Interviewer: The starting design is a nanobody against a DUF3297 family protein from Erythrobacter.

Target: MTEENTPKPSGNDVPPAHLSVNPRNPAFDAEVLQRGVGIRFKDRVRTDIEEYSITEGWVRVQAGKTVDRKGQPLTIKLTGPVEAWYEDLGDNPPVAKRD

Nanobody: EVQLVESGGGLVQPGGSLRLSCAASGRSFSYDIMGWFRQAPGKGRELVASINPDGSDTYYPDSVEGRFTISRDNAKRMVYLQMNSLRAEDTAVYYCAARYREGGSIRYDYWGQGTQVTVSS

A model of the two together, with the target as the first chain:
């Protein structure tokens, strides 16, 4: 018996459509960040993603080691297809994607 | 390889104070964003403080702002959480966590085992 009081959609343990590592961003989610999210952008796995939107089709990536005058990472927005999955589900996790 | 070990938890009365410590071993501490998270029974894990690598930028949610202070000592590889004016709702297991600024997935990469804080009259 599940511990949930409301049913979840069946077969769909995928990350949210919008996520950010920045705690000032409303898309920040500590539970998701504990699990870890892998990202594929334009068919390549990326490890420099700071924020993504699957629905709108973009990521924000680190601009190398460049920082602003307050020491915060600079990011740039890149548009394209985004796929995401939870890293704690082992091989062949369910993938969130737009199509 | 990074290991994080929390200490300083315990039982305290409402209005009291505690100081949590997190000792980091391994490489890369000075380049990491550090955070304190907590998880109360039956609730999700939430961030209560974060601090950037050189200590110049900190973040607190409204629920603890003004009561909690995060700090770091990079030479000693320590992160601290000073918790003042404690309330019953602050009762939780508190975790120290690190996120690499470079080359990581969207996650906090390392987590300690947690230290229990109980605020009880």
């Amino acid at each position: 018996m599940t511990e949930e009081n409301t049913p979840k959609p069946s077969g769909n343990d995928v990350p949210p459509a919008h996520l950010s590592v920045n705690p000032r961003n409303p898309a920040f989610d500590a539970e998701v960040l504990q699990r870890g999210v892998g990202i594929r952008f334009k068919d390549r796995v990326r490890t420099d993603i700071e924020e993504y939107s699957i629905t709108e089709g973009w990521v924000r990536v680190q601009a190398g080691k460049t920082v602003d005058r307050k020491g915060q990472p600079l990011t740039i927005k890149l548009t394209g297809p985004v796929e995401a999955w939870y890293e704690d589900l082992g091989d062949n996790p369910p993938v969130a994607k737009r199509d | 390889e990074v290991q994080l070990v929390e200490s300083g938890g315990g039982l305290v009365q409402p209005g009291g104070s505690l100081r949590l410590s997190c000792a980091a071993s391994g490489r890369s501490f000075s380049y990491d964003i550090m955070g304190w998270f907590r998880q109360a029974p039956g609730k999700g894990r939430e961030l209560v403080a974060s601090i950037n690598p050189d200590g110049s930028d900190t973040y607190y949610p409204d629920s603890v702002e003004g009561r909690f202070t995060i700090s770091r000592d990079n030479a000693k590889r320590m992160v601290y959480l000073q918790m003042n004016s404690l309330r019953a709702e602050d009762t939780a297991v508190y975790y120290c966590a690190a996120r690499y600024r470079e080359g990581g997935s969207i996650r906090y990469d390392y987590w300690g085992q947690g230290t229990q804080v109980t605020v009880s009259s």

How does it sit?

Designer: Numbering each chain sequentially, the nanobody's CDR3 loop sets I106 into a hydrophobic patch on the target, while G104, I106 and Y108 make backbone hydrogen bonds to target T47, V37 and L33. CDR2 meets target P23 and R24. In the framework, F37 rests on target A30, L47 on P23 and F28, and R45 and W111 on Q34. All structures and binding changes here are computed, with no measurement to confirm them.

Interviewer: Each step alters the reference, meaning the best nanobody so far. In the starting design, D57 forms a salt bridge with target R24 and a hydrogen bond with Q72, while S105 hydrogen-bonds to target E87. Is predicted binding lost with D57A and S105Y?

Designer: Yes, predicted binding declines sharply, and no reliable pose emerges. Losing those polar contacts may be why, but I can't separate the replacements.

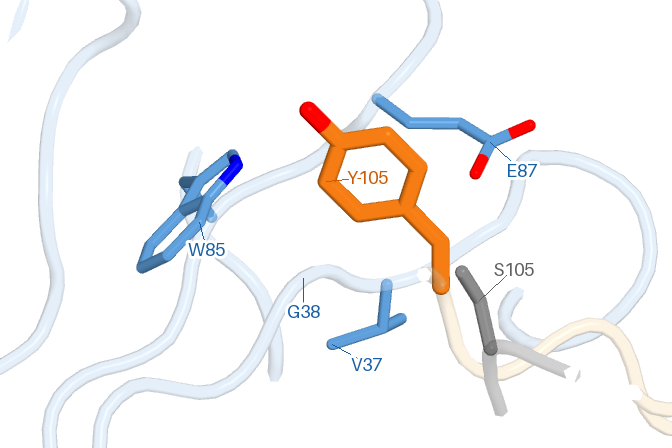
S105Y is shown near target V37, G38, W85 and E87, with the old side chain gray, the new one orange and target residues blue. Each close-up shows one of several predicted models, with close polar atoms joined by dashes; the description keeps to bonds found in a majority of the models.

Interviewer: T58's backbone bonds to target R24, and R107 lies against target G36 and pairs with E87. So if I introduce T58W and R107I, does modelled binding go down?

Designer: Yes, it drops a long way in the prediction, leaving the placement uncertain. Isoleucine cannot keep the salt bridge, and tryptophan may disturb CDR2.

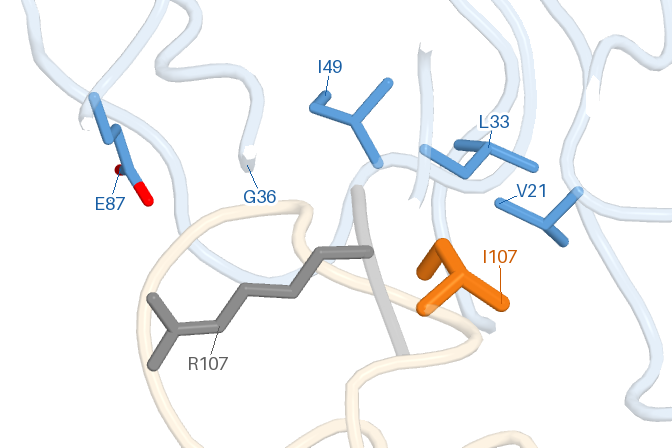
R107I is shown with target V21, L33, G36, I49 and E87.

Interviewer: S50 only grazes target P23. Is S50D, with R107N at the arginine beside target G36 and E87, expected to keep, gain or lose binding?

Designer: It's expected to lose a great deal. There's no dependable structure to inspect, though asparagine lacks the positive charge that complements target E87.

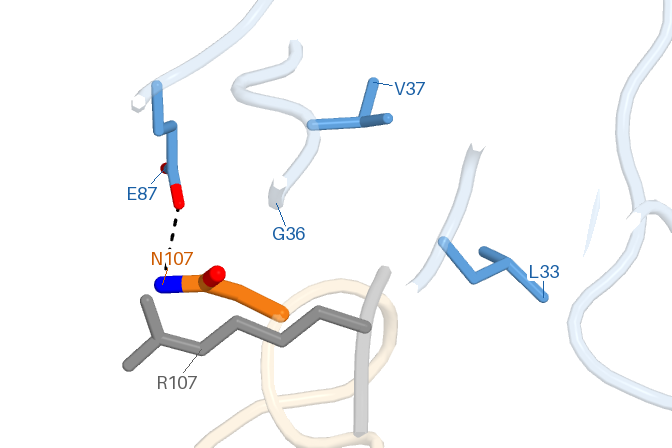
R107N is shown with target L33, G36, V37 and E87.

Interviewer: R101 touches target P73 and has a backbone hydrogen bond to Q62. I106 nestles among target L19, V21, I39, I49 and Y52. Do R101Y and I106A strengthen or weaken the modelled complex?

Designer: They weaken it greatly in the prediction, and the pose is unresolved. Alanine probably leaves the hydrophobic patch underfilled, although R101Y may contribute.

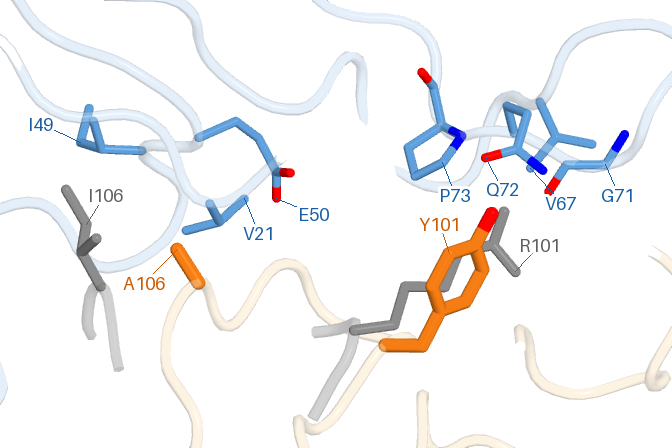
I106A and R101Y are overlaid on the earlier pose, with target V21, I49, E50, V67, G71, Q72 and P73.

Interviewer: G103 brushes target T47, and G104 bonds to its backbone. Are G103Q and G104L predicted to improve on the reference?

Designer: No, they're a large step backward, with no trustworthy pose. Glycine permits backbone shapes that other residues resist, and the loop may need that here.

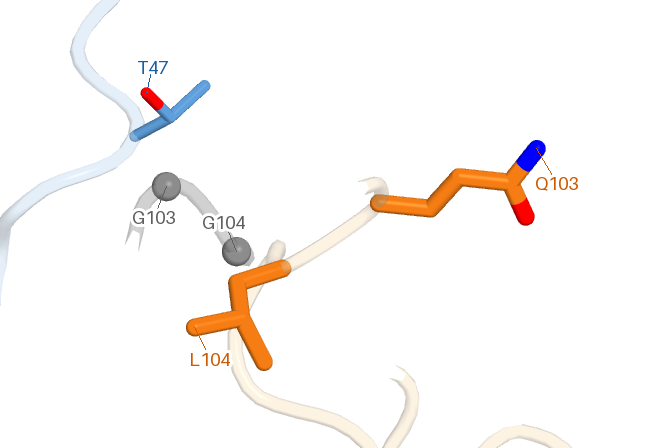
G104L and G103Q are shown with target T47.

Interviewer: Again take G103, at the edge of target T47, and I106, in the hydrophobic patch. Is predicted binding lost with G103A and I106K?

Designer: Yes, it's predicted to decline steeply. The new contacts are uncertain, but burying a charged lysine among nonpolar side chains is a plausible cost.

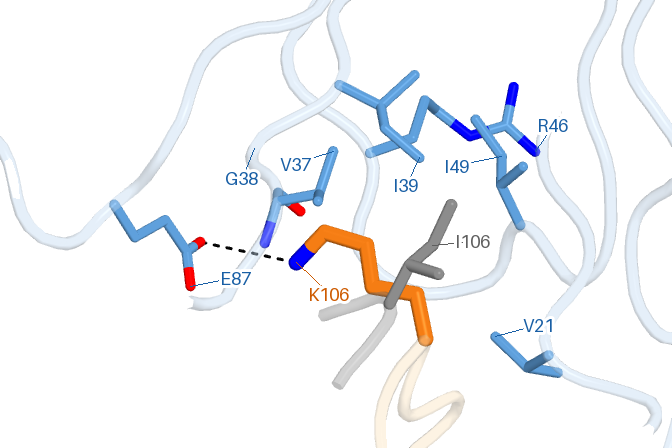
I106K is shown with target V21, V37, G38, I39, R46, I49 and E87.

Interviewer: Y59 lies against target P23 and R24, and E102 forms a salt bridge with target K65. If I introduce Y59S and E102L, does modelled binding go down?

Designer: Yes, modelled binding drops heavily, without a clear pose. Serine gives up the aromatic surface and leucine the charge, and either might matter.

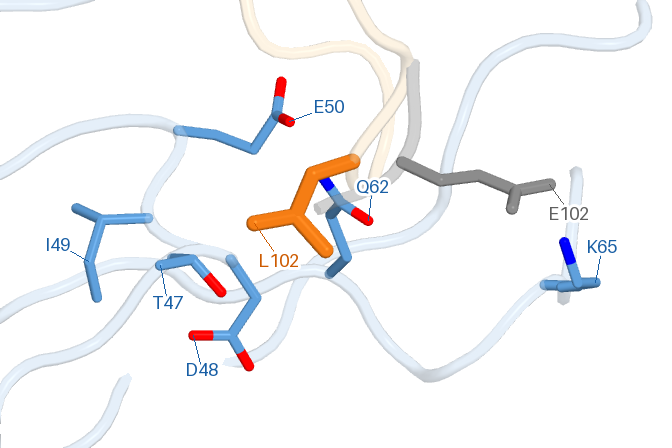
E102L is overlaid on the earlier pose, with target T47, D48, I49, E50, Q62 and K65.

Interviewer: G103Y and R107Y replace the glycine skimming target T47 and the arginine meeting target G36 and E87. Should I expect binding to be kept, gained or lost?

Designer: Expect a large loss. The nanobody isn't placed with confidence. Tyrosine cannot supply arginine's charge, and the rings may crowd the loop.

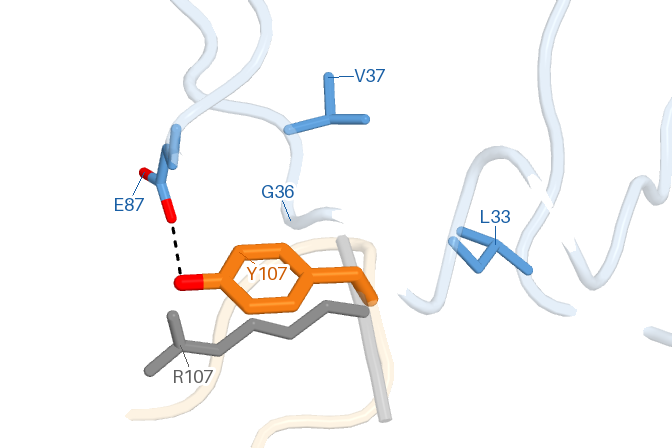
R107Y is shown with target L33, G36, V37 and E87.

Interviewer: D32, in CDR1, has no steady target contact, while I106 occupies the hydrophobic patch. Do D32N and I106M strengthen or weaken the modelled complex?

Designer: They're predicted to strengthen it greatly, and this becomes the reference. M106 keeps isoleucine's contacts and adds target S20. Elsewhere, R101 gains a salt bridge to target E50 and packing against Q62, and Y108 reaches target F28. Flexible, unbranched methionine may fit the patch better, though D32N could share the credit.

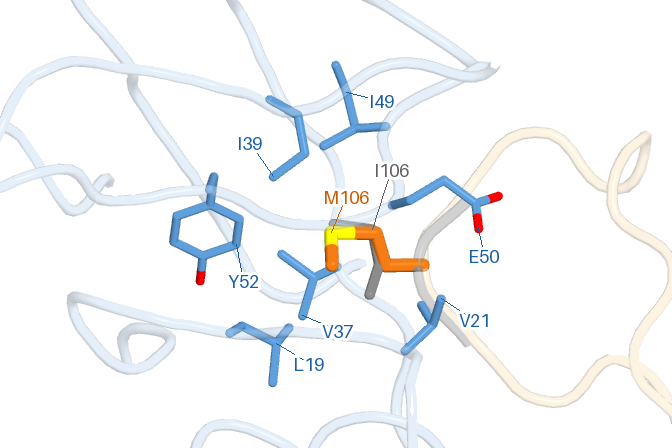
I106M is shown with target L19, V21, V37, I39, I49, E50 and Y52.

Interviewer: In this reference, E102 has no lasting contact, and S105 still hydrogen-bonds to target E87. Are E102Q and S105D predicted to be an improvement?

Designer: No, a step backward. Q102 finds no steady partner either, while D105 puts a negative charge against target E87. Repulsion is the likely explanation.

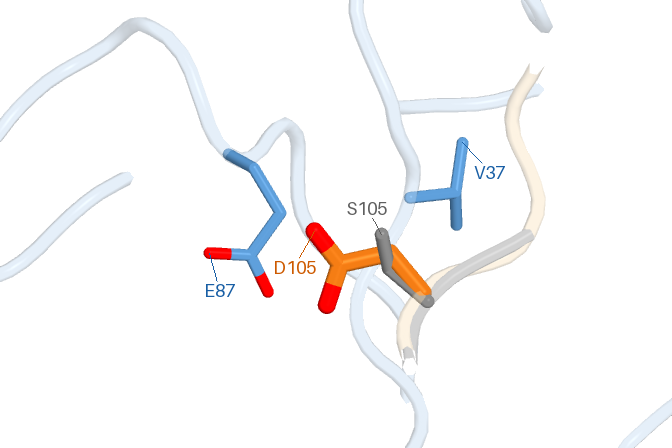
S105D is shown with target V37 and E87.

Interviewer: D54 has no stable target contact, and S105 has that bond to target E87. Is predicted binding lost with D54S and S105P?

Designer: No, a gain is predicted, and both replacements enter the reference. P105 rests against target E87 without the hydrogen bond. Proline may steady the loop in a suitable shape, although removing the charge at 54 could also help.

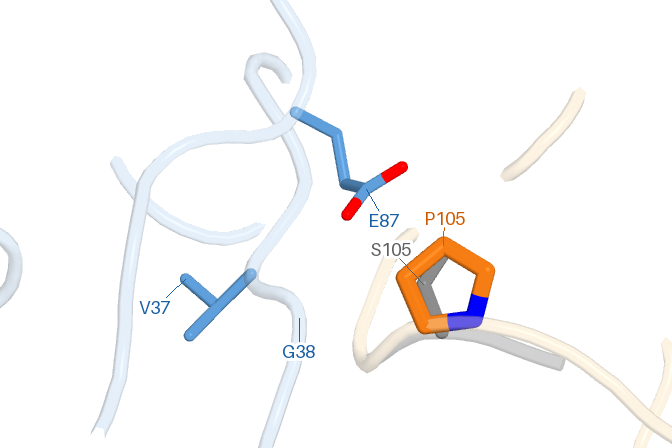
S105P is shown with target V37, G38 and E87.

Interviewer: G104 bonds to target T47's backbone, and R107 now just lies against target G36. So if I introduce G104S and R107K, does modelled binding go down?

Designer: No, it holds about steady in the prediction, and the reference stays. K107 keeps the contact with target G36, while S104 only grazes T47. That backbone bond seems dispensable in this combination.

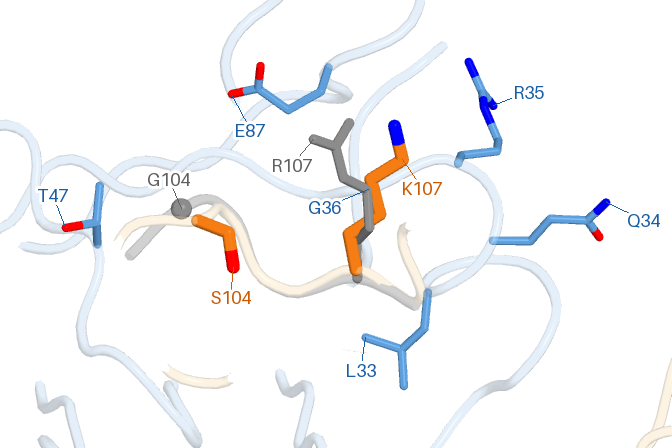
R107K and G104S are shown with target L33, Q34, R35, G36, T47 and E87.

Interviewer: S50 hardly reaches target P23, whereas D57 engages target R24 and Q72. Is the S50R and D57N variant expected to keep, gain or lose binding?

Designer: It's expected to lose a lot. The nanobody adopts a different pose, with R50 against target Q34 and N57 lacking a steady partner. The lost salt bridge, arginine's bulk or both may displace it.

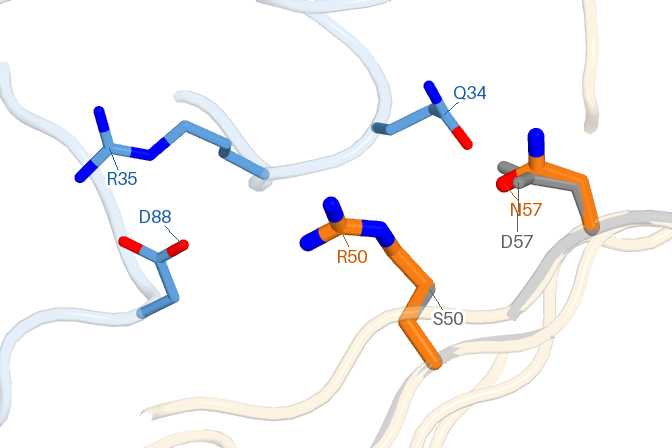
S50R and D57N are shown with target Q34, R35 and D88, with the old binder overlaid on the new pose.

Interviewer: E102 has no regular partner, and M106 touches target L19, S20, V21, I39, I49 and Y52. Do E102F and M106L strengthen or weaken the modelled complex?

Designer: They're predicted to weaken it severely, and no convincing pose remains. Leucine is hydrophobic too, so shape may matter at 106, but phenylalanine at 102 could equally be responsible.

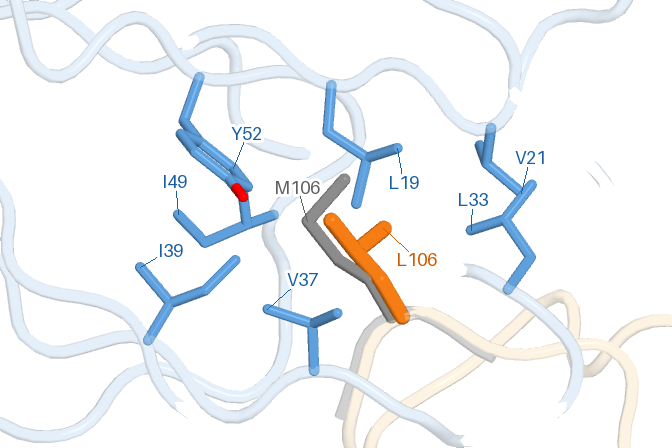
M106L is shown with target L19, V21, L33, V37, I39, I49 and Y52.

Interviewer: G104 bonds to target T47. Y108 touches target F28 and L33, bonding to the latter's backbone. Are G104Y and Y108V predicted to improve on the reference?

Designer: No, they're a major setback, with the placement in doubt. Tyrosine may be too large at 104, where serine appears tolerated, and valine may be too short to reach target F28.

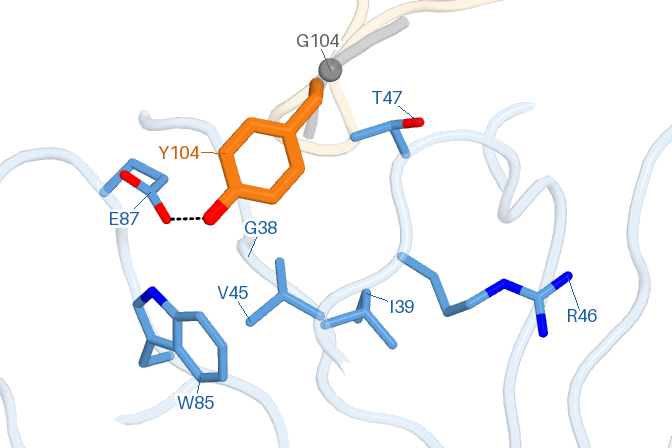
G104Y is shown with target G38, I39, V45, R46, T47, W85 and E87.

Interviewer: Y100 makes no consistent contact, and R101 at this point rests on target P73. Is predicted binding lost with Y100S and R101Q?

Designer: No, predicted binding is gained, and both are carried into the reference. S100 has no steady contact, and Q101 only brushes target Q62 and P73. The contacts don't explain the gain.

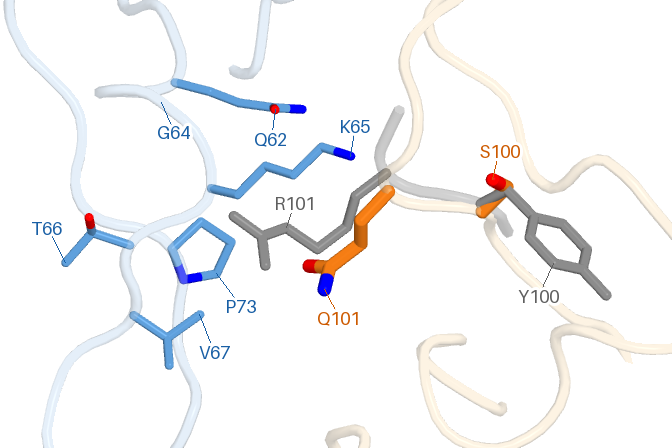
R101Q and Y100S are shown with target Q62, G64, K65, T66, V67 and P73.

Interviewer: D57 pairs with target R24, bonds to Q72 and now touches K70, while G103 skims target T47. If I introduce D57T and G103L, does modelled binding go down?

Designer: Yes, modelled binding drops sharply, and the pose is unreliable. Threonine lacks the charge suited to that basic neighborhood, and leucine may strain the loop.

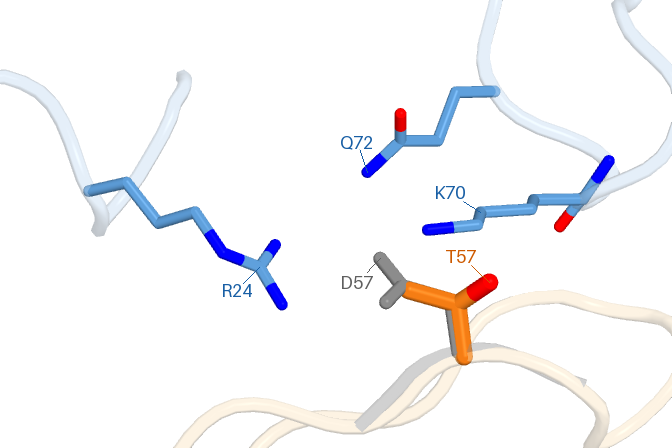
D57T is overlaid on the earlier pose, with target R24, K70 and Q72.

Interviewer: S56 lightly touches target G71. R99 lies against target V21 and forms a salt bridge with E50. Are S56D and R99S expected to keep, gain or lose binding?

Designer: A large loss is expected, with no credible pose. Serine at 99 would give up both reach and charge, a plausible cause, though S56D isn't tested alone.

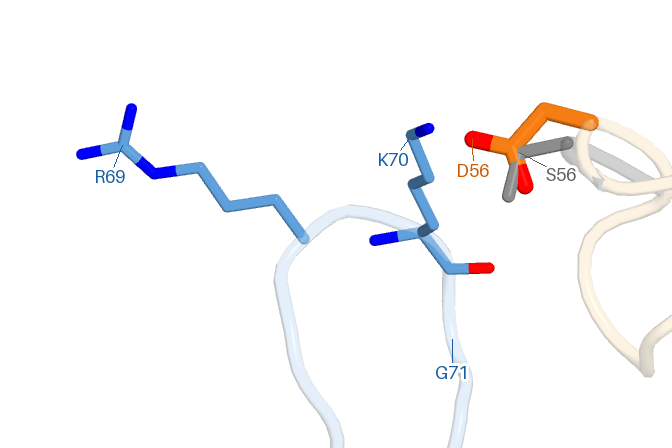
S56D is overlaid on the earlier pose, with target R69, K70 and G71.

Interviewer: Which design comes out best overall?

Designer: The one carrying D32N, D54S, Y100S, R101Q, S105P and I106M. It's predicted to bind far better than the start, with a confidently modelled interface.

Its sequence is: EVQLVESGGGLVQPGGSLRLSCAASGRSFSYNIMGWFRQAPGKGRELVASINPSGSDTYYPDSVEGRFTISRDNAKRMVYLQMNSLRAEDTAVYYCAARSQEGGPMRYDYWGQGTQVTVSS

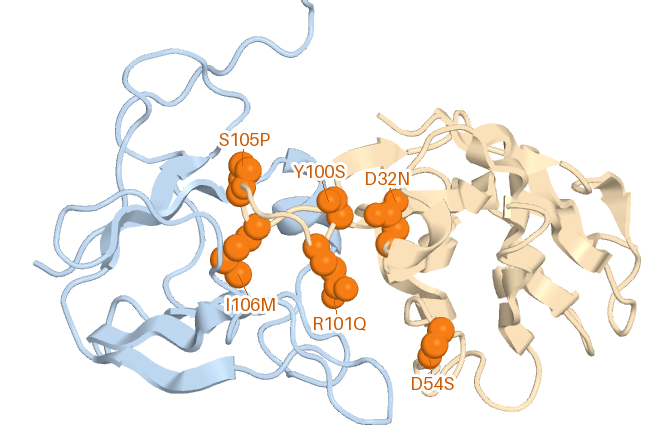
The whole final complex shows the target in pale blue, the binder in pale orange and side chains that differ from the start as orange spheres.

Interviewer: What does this target want from a binder?

Designer: Since replacements come in pairs, single-position preferences are inferences. The predictions favor a hydrophobic side chain at 106 that fits the patch around target V21, I39 and I49. Methionine features in the best designs and isoleucine is workable, while variants with alanine, lysine or even leucine fare badly.

Around it, they favor aspartate at 57 for target R24, arginine at 99 for target E50, and aromatic rings at 59 and 108 for target P23 and F28. Backbone bonds to target V37 and L33 persist, as do the framework contacts, whose side chains at 37, 45, 47 and 111 go untested.

Within CDR3, they favor glycine at 103, a small residue at 104, proline at 105 and a long, positive side chain at 107. They argue against bulk at 103 and 104, a neutral residue at 57, and a negative charge at 105 facing target E87.